Client: The target is a TauD/TfdA-like domain-containing protein from Gammaproteobacteria: MLFSAYTEESLSGIGHVVQDIEQVNKYTDGLRERISGLFKSAESRFGVSFSVPSGSYFQIEGPFGLVRANLVYANEGNGTFGRVVLRKHTLDEQGREAWPEIWAFRILKDGDILMGDNGPRLHNSGNTPDEHRNVATQPLVESIVLSAMKPR

The starting binder is a nanobody, numbered sequentially: QVQLVESGGGLVQAGGSLRLSCAASGRTSSLFSIGWFRQAQGKEREFVATIRLLLGFTYYTNSVKGRFTISRDDATNTVYLQMNSLKPEDTAIYYCAAKKEFTYDFPMKPEDVDYWGQGTQVTVSS

Modelled complex:
Amino acid sequence: MLFSAYTEESLSGIGHVVQDIEQVNKYTDGLRERISGLFKSAESRFGVSFSVPSGSYFQIEGPFGLVRANLVYANEGNGTFGRVVLRKHTLDEQGREAWPEIWAFRILKDGDILMGDNGPRLHNSGNTPDEHRNVATQPLVESIVLSAMKPR
Amino acid sequence: QVQLVESGGGLVQAGGSLRLSCAASGRTSSLFSIGWFRQAQGKEREFVATIRLLLGFTYYTNSVKGRFTISRDDATNTVYLQMNSLKPEDTAIYYCAAKKEFTYDFPMKPEDVDYWGQGTQVTVSS
């Protein structure tokens, strides 16, 4: 397979990609902390535990089994964003471990959350008060649980 | 259909406590959240508190935070509003409200409510 050289045009956006990643990163720890707090508040009621294994954005375990979230960066059109991919531990037909993707959400460079890849936008930006950010995170945590419980 | 029946209202002195109940009956498995609104004489109906039924997440309007607690009893399909440190400004008709769809909006707006209760009067004397 032959690959083409990168052009001056294809490199013109490199400064924006790095800046966009830096902007997204301002929100990732705070969002994870709010997600953790919401899962902890539901733990006795729903039987879900939350942890942060090395190399993952977070992990949850509950009646649905084990779900791991990983944060990657991607570019689509004119913007770079964080994409949190949820994968559920399962076994394939040969009894081998598998981690199919079950859902995803996006962390935008202003801090807002995109539900799925093209769904509603939850306000979580730097101008959003902390109390409102915690409330806006509630439907996100609910969507994580619903995606984990969806039959496969 | 869902029916919501409030109880527990009444007259109480400032600083006192009341516990409102909202019993839900009918197709309650379709409900996503249950909450409380209130309407003082001459004012618009305003949001007080809500509980989202999947994971039990709660939200309160600022004027009641720390004083009011919303909770539920899954066995009886009943939602409670424990009101402590009551003030004359809390005097209102309190309405139970329910929404049957998953929503991203906060707080729940009156026009988005799917089911209303009949209301129960809370009067706080000074």
């Amino acid at each position: 397979m032959l690959f083409s050289a990168y052009t001056e045009e294809s490199l013109s956006g490199i400064g924006h990609v790095v800046q966009d990643i830096e902007q997204v990163n301002k929100y990732t720890d705070g969002l994870r902390e709010r997600i953790s707090g919401l899962f902890k508040s539901a733990e006795s009621r729903f039987g879900v535990s939350f942890s942060v294994p090395s190399g993952s954005y977070f992990q949850i375990e509950g009646p649905f089994g084990l779900v791991r979230a990983n944060l990657v960066y991607a570019n689509e059109g004119n913007g770079t964003f964080g994409r949190v991919v949820l994968r559920k531990h399962t076994l394939d037909e040969q009894g081998r471990e598998a981690w199919p993707e079950i859902w995803a959400f996006r962390i935008l460079k202003d801090g807002d959350i995109l539900m799925g890849d093209n769904g509603p936008r939850l306000h979580n930006s730097g101008n959003t008060p902390d109390e409102h950010r915690n409330v806006a995170t509630q439907p996100l945590v609910e969507s994580i649980v619903l995606s984990a419980m969806k039959p496969r | 259909q869902v029916q919501l029946v409030e109880s527990g209202g009444g007259l109480v002195q400032a600083g006192g406590s009341l516990r409102l109940s909202c019993a839900a009956s009918g197709r309650t498995s379709s409900l996503f959240s249950i909450g409380w609104f209130r309407q003082a004489q001459g004012k618009e109906r305003e949001f007080v508190a809500t509980i989202r039924l999947l994971l039990g997440f709660t939200y309160y309007t600022n004027s009641v935070k720390g004083r009011f607690t919303i909770s539920r009893d899954d066995a009886t399909n009943t939602v409670y509003l424990q009101m402590n440190s009551l003030k004359p400004e809390d005097t209102a008709i309190y309405y139970c409200a329910a929404k049957k769809e998953f929503t991203y909006d906060f707080p729940m707006k009156p026009e988005d409510v799917d089911y209303w209760g009949q209301g129960t009067q809370v009067t706080v004397s000074s």

Consultant: All the structures and changes in binding discussed here are predictions, not measurements.

Client: Would the binder bind better or worse after Y104K in CDR3?

Consultant: Worse, by prediction. Y104 lies against the target's M115, P120, L122 and P139. Lysine loses M115, and the binder's F106 slips off target P139. A broad ring probably covers this nonpolar patch better than a thin, charged chain. The starting design remains the parent, the best so far.

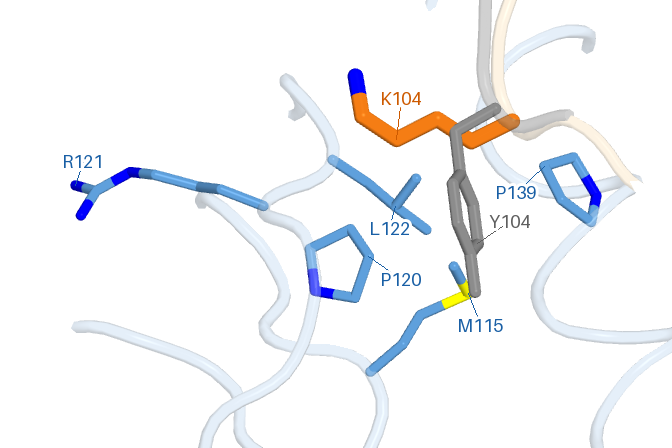
Y104K beside target M115, P120, R121, L122 and P139, with the old side chain gray, the new one orange and target residues blue. The close-ups each come from a single predicted structure, whose polar contacts are dashed; the description keeps to bonds found in a majority of the models.

Client: Suppose L55V were present in CDR2. Would this become a poorer binder?

Consultant: Yes, a far poorer one in the model. L55 reaches the target's helical residues A42, F46, V141, E142 and V145, while valine keeps only A42 and F46. Both side chains are hydrophobic, so reach seems to matter as well as greasiness.

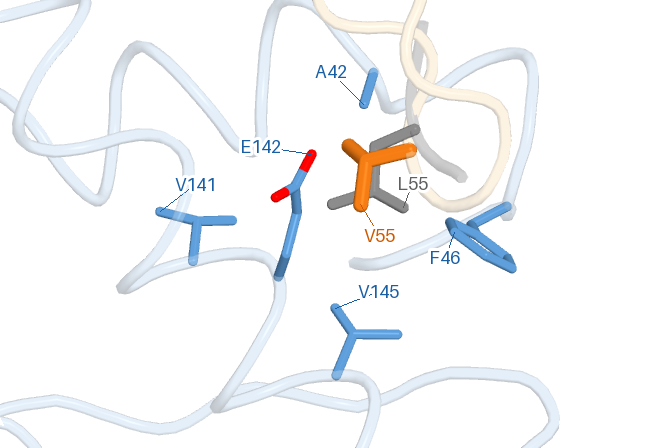
L55V with target A42, F46, V141, E142 and V145.

Client: Weaker or stronger: the binder with F106Y in CDR3?

Consultant: Neither, as computed. Phenylalanine rests on target V135 and P139. Tyrosine keeps V135 but trades P139 for packing and a hydrogen bond with target Q138. The gain and loss may cancel, and the swap is not kept.

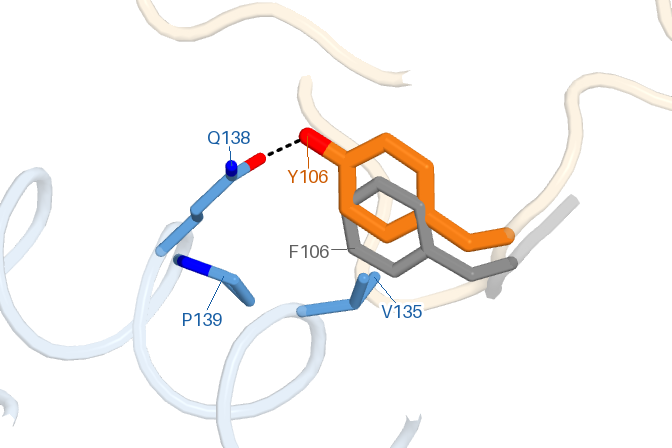
F106Y with target V135, Q138 and P139.

Client: Would binding be better or worse after Y59Q in CDR2?

Consultant: Better, the prediction says. Glutamine keeps tyrosine's contact with target V135 and adds a hydrogen bond to target Q138. That bond, well suited to a flexible amide, plausibly outweighs the binder's F106 losing touch with target P139. This design becomes the parent.

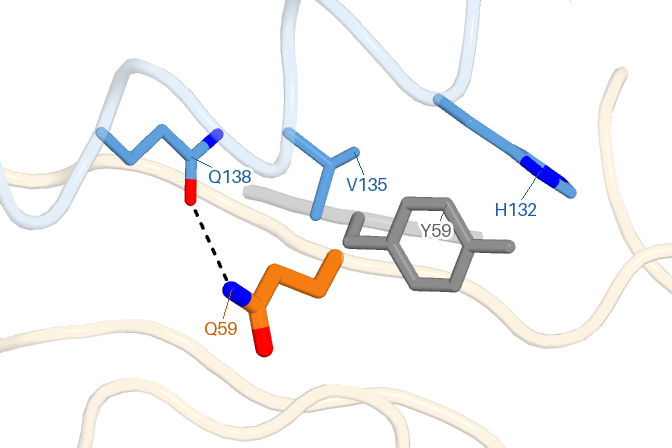
Y59Q with target H132, V135 and Q138.

Client: Suppose the next step adds F102L in CDR3. Is the binder poorer for it?

Consultant: No, it is predicted to be better. F102 touches target P139 and E142. Leucine touches only P139, while the binder's L54 gains target V145. Perhaps the smaller side chain lets CDR2 settle against the helix. The parent now carries Y59Q+F102L.

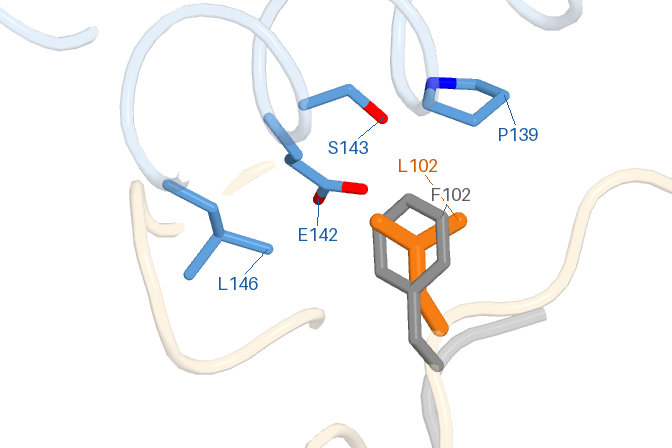
F102L with target P139, E142, S143 and L146.

Client: Weaker or stronger with F57Q in CDR2?

Consultant: Much weaker, by prediction. The ring of F57 spans the target's L38, Q138, V141 and E142. With glutamine, the binder cannot be placed reliably, so there are no new contacts to read. A polar amide is presumably a poor substitute against leucine and valine.

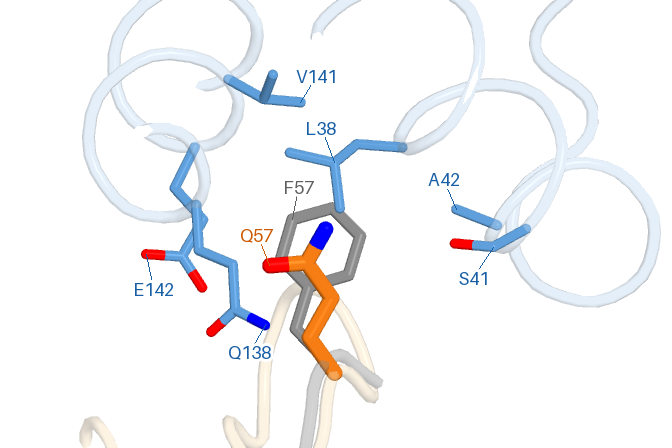
F57Q laid onto the parent's pose, with target L38, S41, A42, Q138, V141 and E142.

Client: Would it bind better or worse after F106N?

Consultant: Worse, going by the model. In this parent, F106 contacts only target V135. Asparagine keeps that contact and adds a hydrogen bond to the valine's backbone. The bond apparently cannot replace the ring's nonpolar surface, perhaps because the amide must shed water to form it.

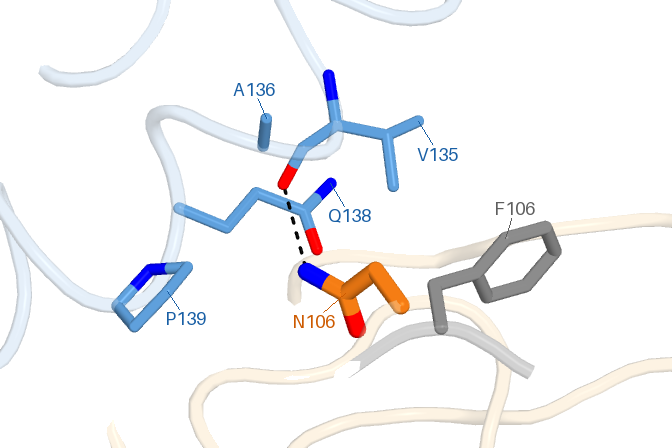
F106N with target V135, A136, Q138 and P139.

Client: Suppose CDR2 carried L54P. Would binding suffer?

Consultant: Yes, the predicted loss is large. L54 nestles against target E142, V145 and L146, whereas proline makes no lasting contact. The binder's L102 also loses target P139, although its R52 gains target Q138. Lost hydrophobic packing is a likely cause, and proline's rigid backbone may strain the loop too.

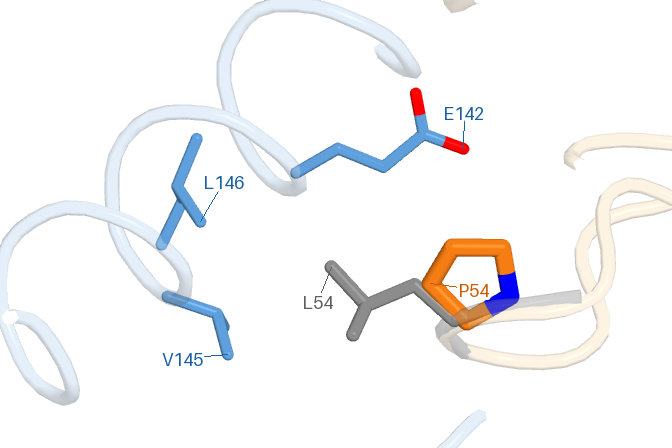
L54P with target E142, V145 and L146.

Client: Weaker or stronger: F106Y, this time on the Y59Q+F102L parent?

Consultant: Neither, with similar binding expected. Either ring sits on target V135, and here tyrosine makes no hydrogen bond to target Q138. Taken with the asparagine step, this suggests that the ring matters and the hydroxyl adds little. The parent keeps F106.

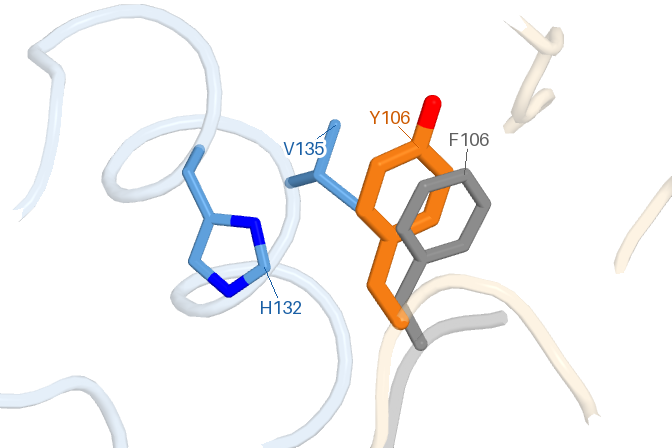
F106Y with target H132 and V135.

Client: Would the binder do better or worse after L55D?

Consultant: Far worse, as modelled. Leucine fits among target A42, F46, V141, E142 and V145, but the aspartate variant has no trustworthy bound arrangement. Aspartate is short, like valine, and would bring a negative charge into a mostly nonpolar patch beside E142, which probably compounds the harm.

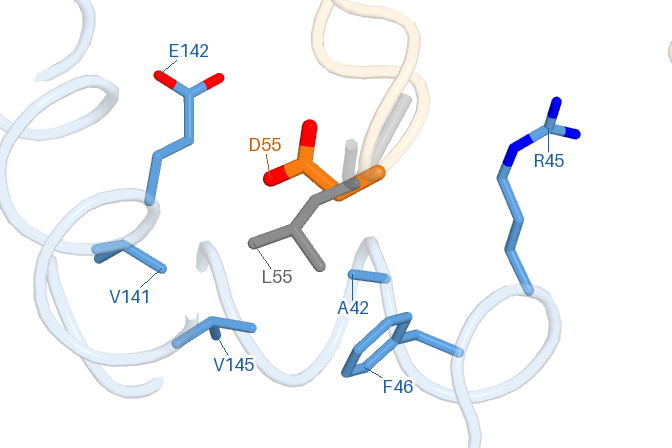
L55D laid onto the parent's pose, with target A42, R45, F46, V141, E142 and V145.

Client: Suppose F32R were present in CDR1. Would that make a poorer binder?

Consultant: Yes, a much poorer one is predicted. F32 leans on target E142. You might expect arginine to pair with that glutamate, but it forms no persistent contact with the target. An opposite charge nearby does not guarantee a salt bridge, and the ring's packing seems more useful here.

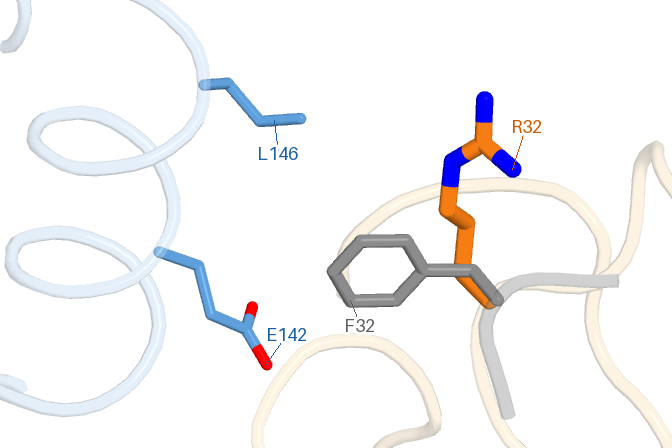
F32R with target E142 and L146.

Client: Weaker or stronger with Q59Y, restoring the starting residue?

Consultant: Weaker, by prediction. Tyrosine still touches target V135, and the binder's F106 regains target P139, but the hydrogen bond to target Q138 disappears. This mirrors the earlier step and supports the idea that the bond is worth more than that packing. Q59 stays.

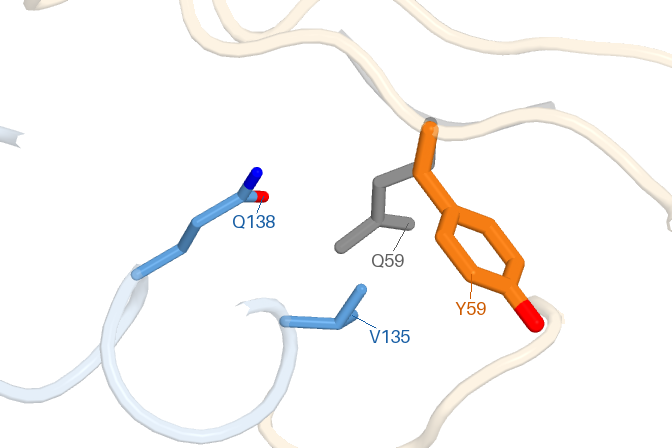
Q59Y with target V135 and Q138.

Client: Would it bind better or worse after G56L in CDR2?

Consultant: Neither, the computed binding is similar. Glycine only grazes target R45. Leucine packs against it, and the binder's L53 gains a backbone hydrogen bond to the same arginine. The contacts don't explain why these additions bring no benefit. The parent keeps G56.

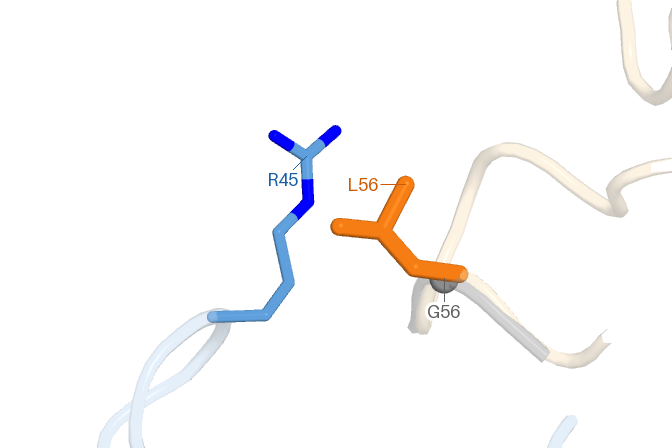
G56L with target R45.

Client: Suppose the swap is L54V. Is the binder poorer?

Consultant: Yes, far poorer in the prediction. Leucine lies against target E142, V145 and L146, while valine loses V145 and merely brushes the others. The binder's R52 picks up target Q138 without rescuing it. Since valine and proline both fare badly, lost reach is a simpler explanation than anything peculiar to proline.

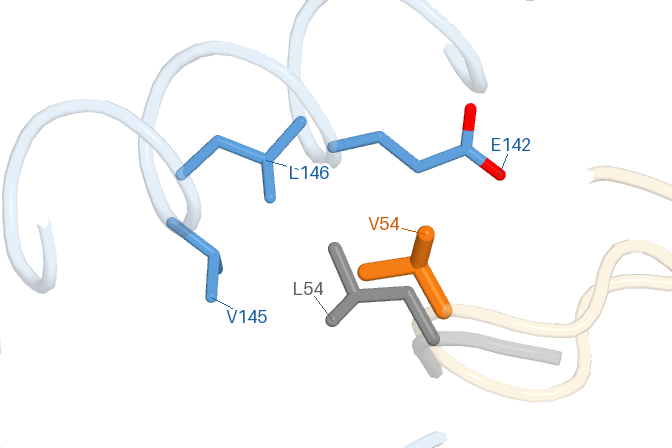
L54V with target E142, V145 and L146.

Client: Weaker or stronger: the binder with R52Y in CDR2?

Consultant: Much weaker, as computed. R52 both presses against target E142 and forms a salt bridge with it. Tyrosine preserves the packing alone, which points to the charge pairing as the valuable part.

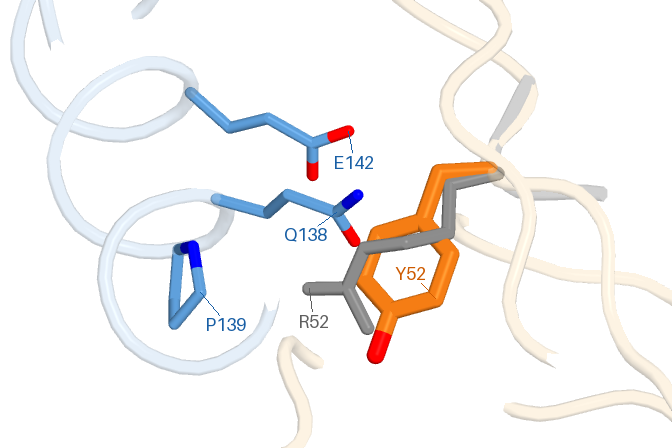
R52Y with target Q138, P139 and E142.

Client: Would it bind better or worse after R52S?

Consultant: Worse, according to the model. Serine replaces the salt bridge to target E142 with a hydrogen bond, and the binder's L54 trades target E142 for F46. The drop is milder than with tyrosine, perhaps because a polar link survives, but neither swap matches arginine. The parent is unchanged.

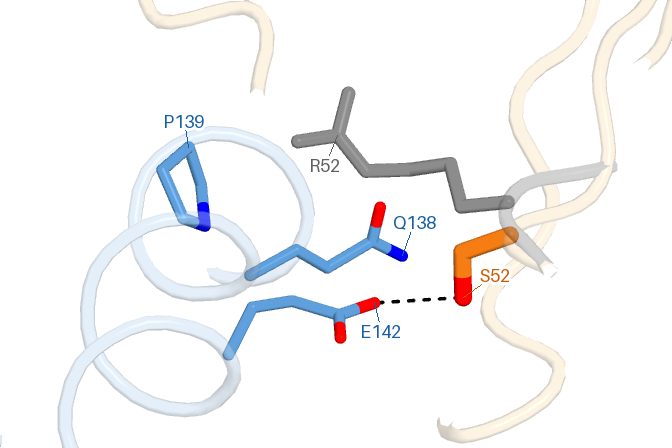
R52S with target Q138, P139 and E142.

Client: Which design comes out best overall?

Consultant: The one carrying Y59Q+F102L. It is predicted to bind better than the starting nanobody, and its interface is modelled with confidence. Its sequence is: QVQLVESGGGLVQAGGSLRLSCAASGRTSSLFSIGWFRQAQGKEREFVATIRLLLGFTQYTNSVKGRFTISRDDATNTVYLQMNSLKPEDTAIYYCAAKKELTYDFPMKPEDVDYWGQGTQVTVSS

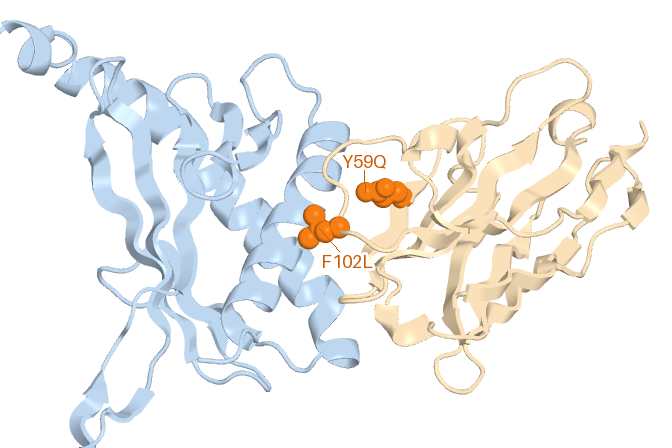
The whole final complex, with the target pale blue, the binder pale orange and the Y59Q+F102L side chains as orange spheres.

Client: What does this target want from a binder?

Consultant: The predictions favor hydrophobic CDR2 side chains with enough reach to cover the target's helices. That means leucine at binder position 54 for target V145 and L146, leucine at 55 for A42, F46, V141 and V145, and phenylalanine at 57 for L38 and V141. Beside that core, they favor specific polar partners: the binder's R52 for a salt bridge to target E142, and its Q59 for a hydrogen bond to target Q138.

In the other loops, they favor rings at binder positions 32, 104 and 106, lying respectively against target E142, the patch around M115 and P120, and V135. At binder position 102, leucine is preferred to phenylalanine against target P139.

They argue against shortening the binder's L54 or L55, giving up the charge of R52, or replacing its hydrophobic contacts with charged or amide side chains. An added contact alone is no assurance of better predicted binding, as the swaps at binder positions 56 and 106 show.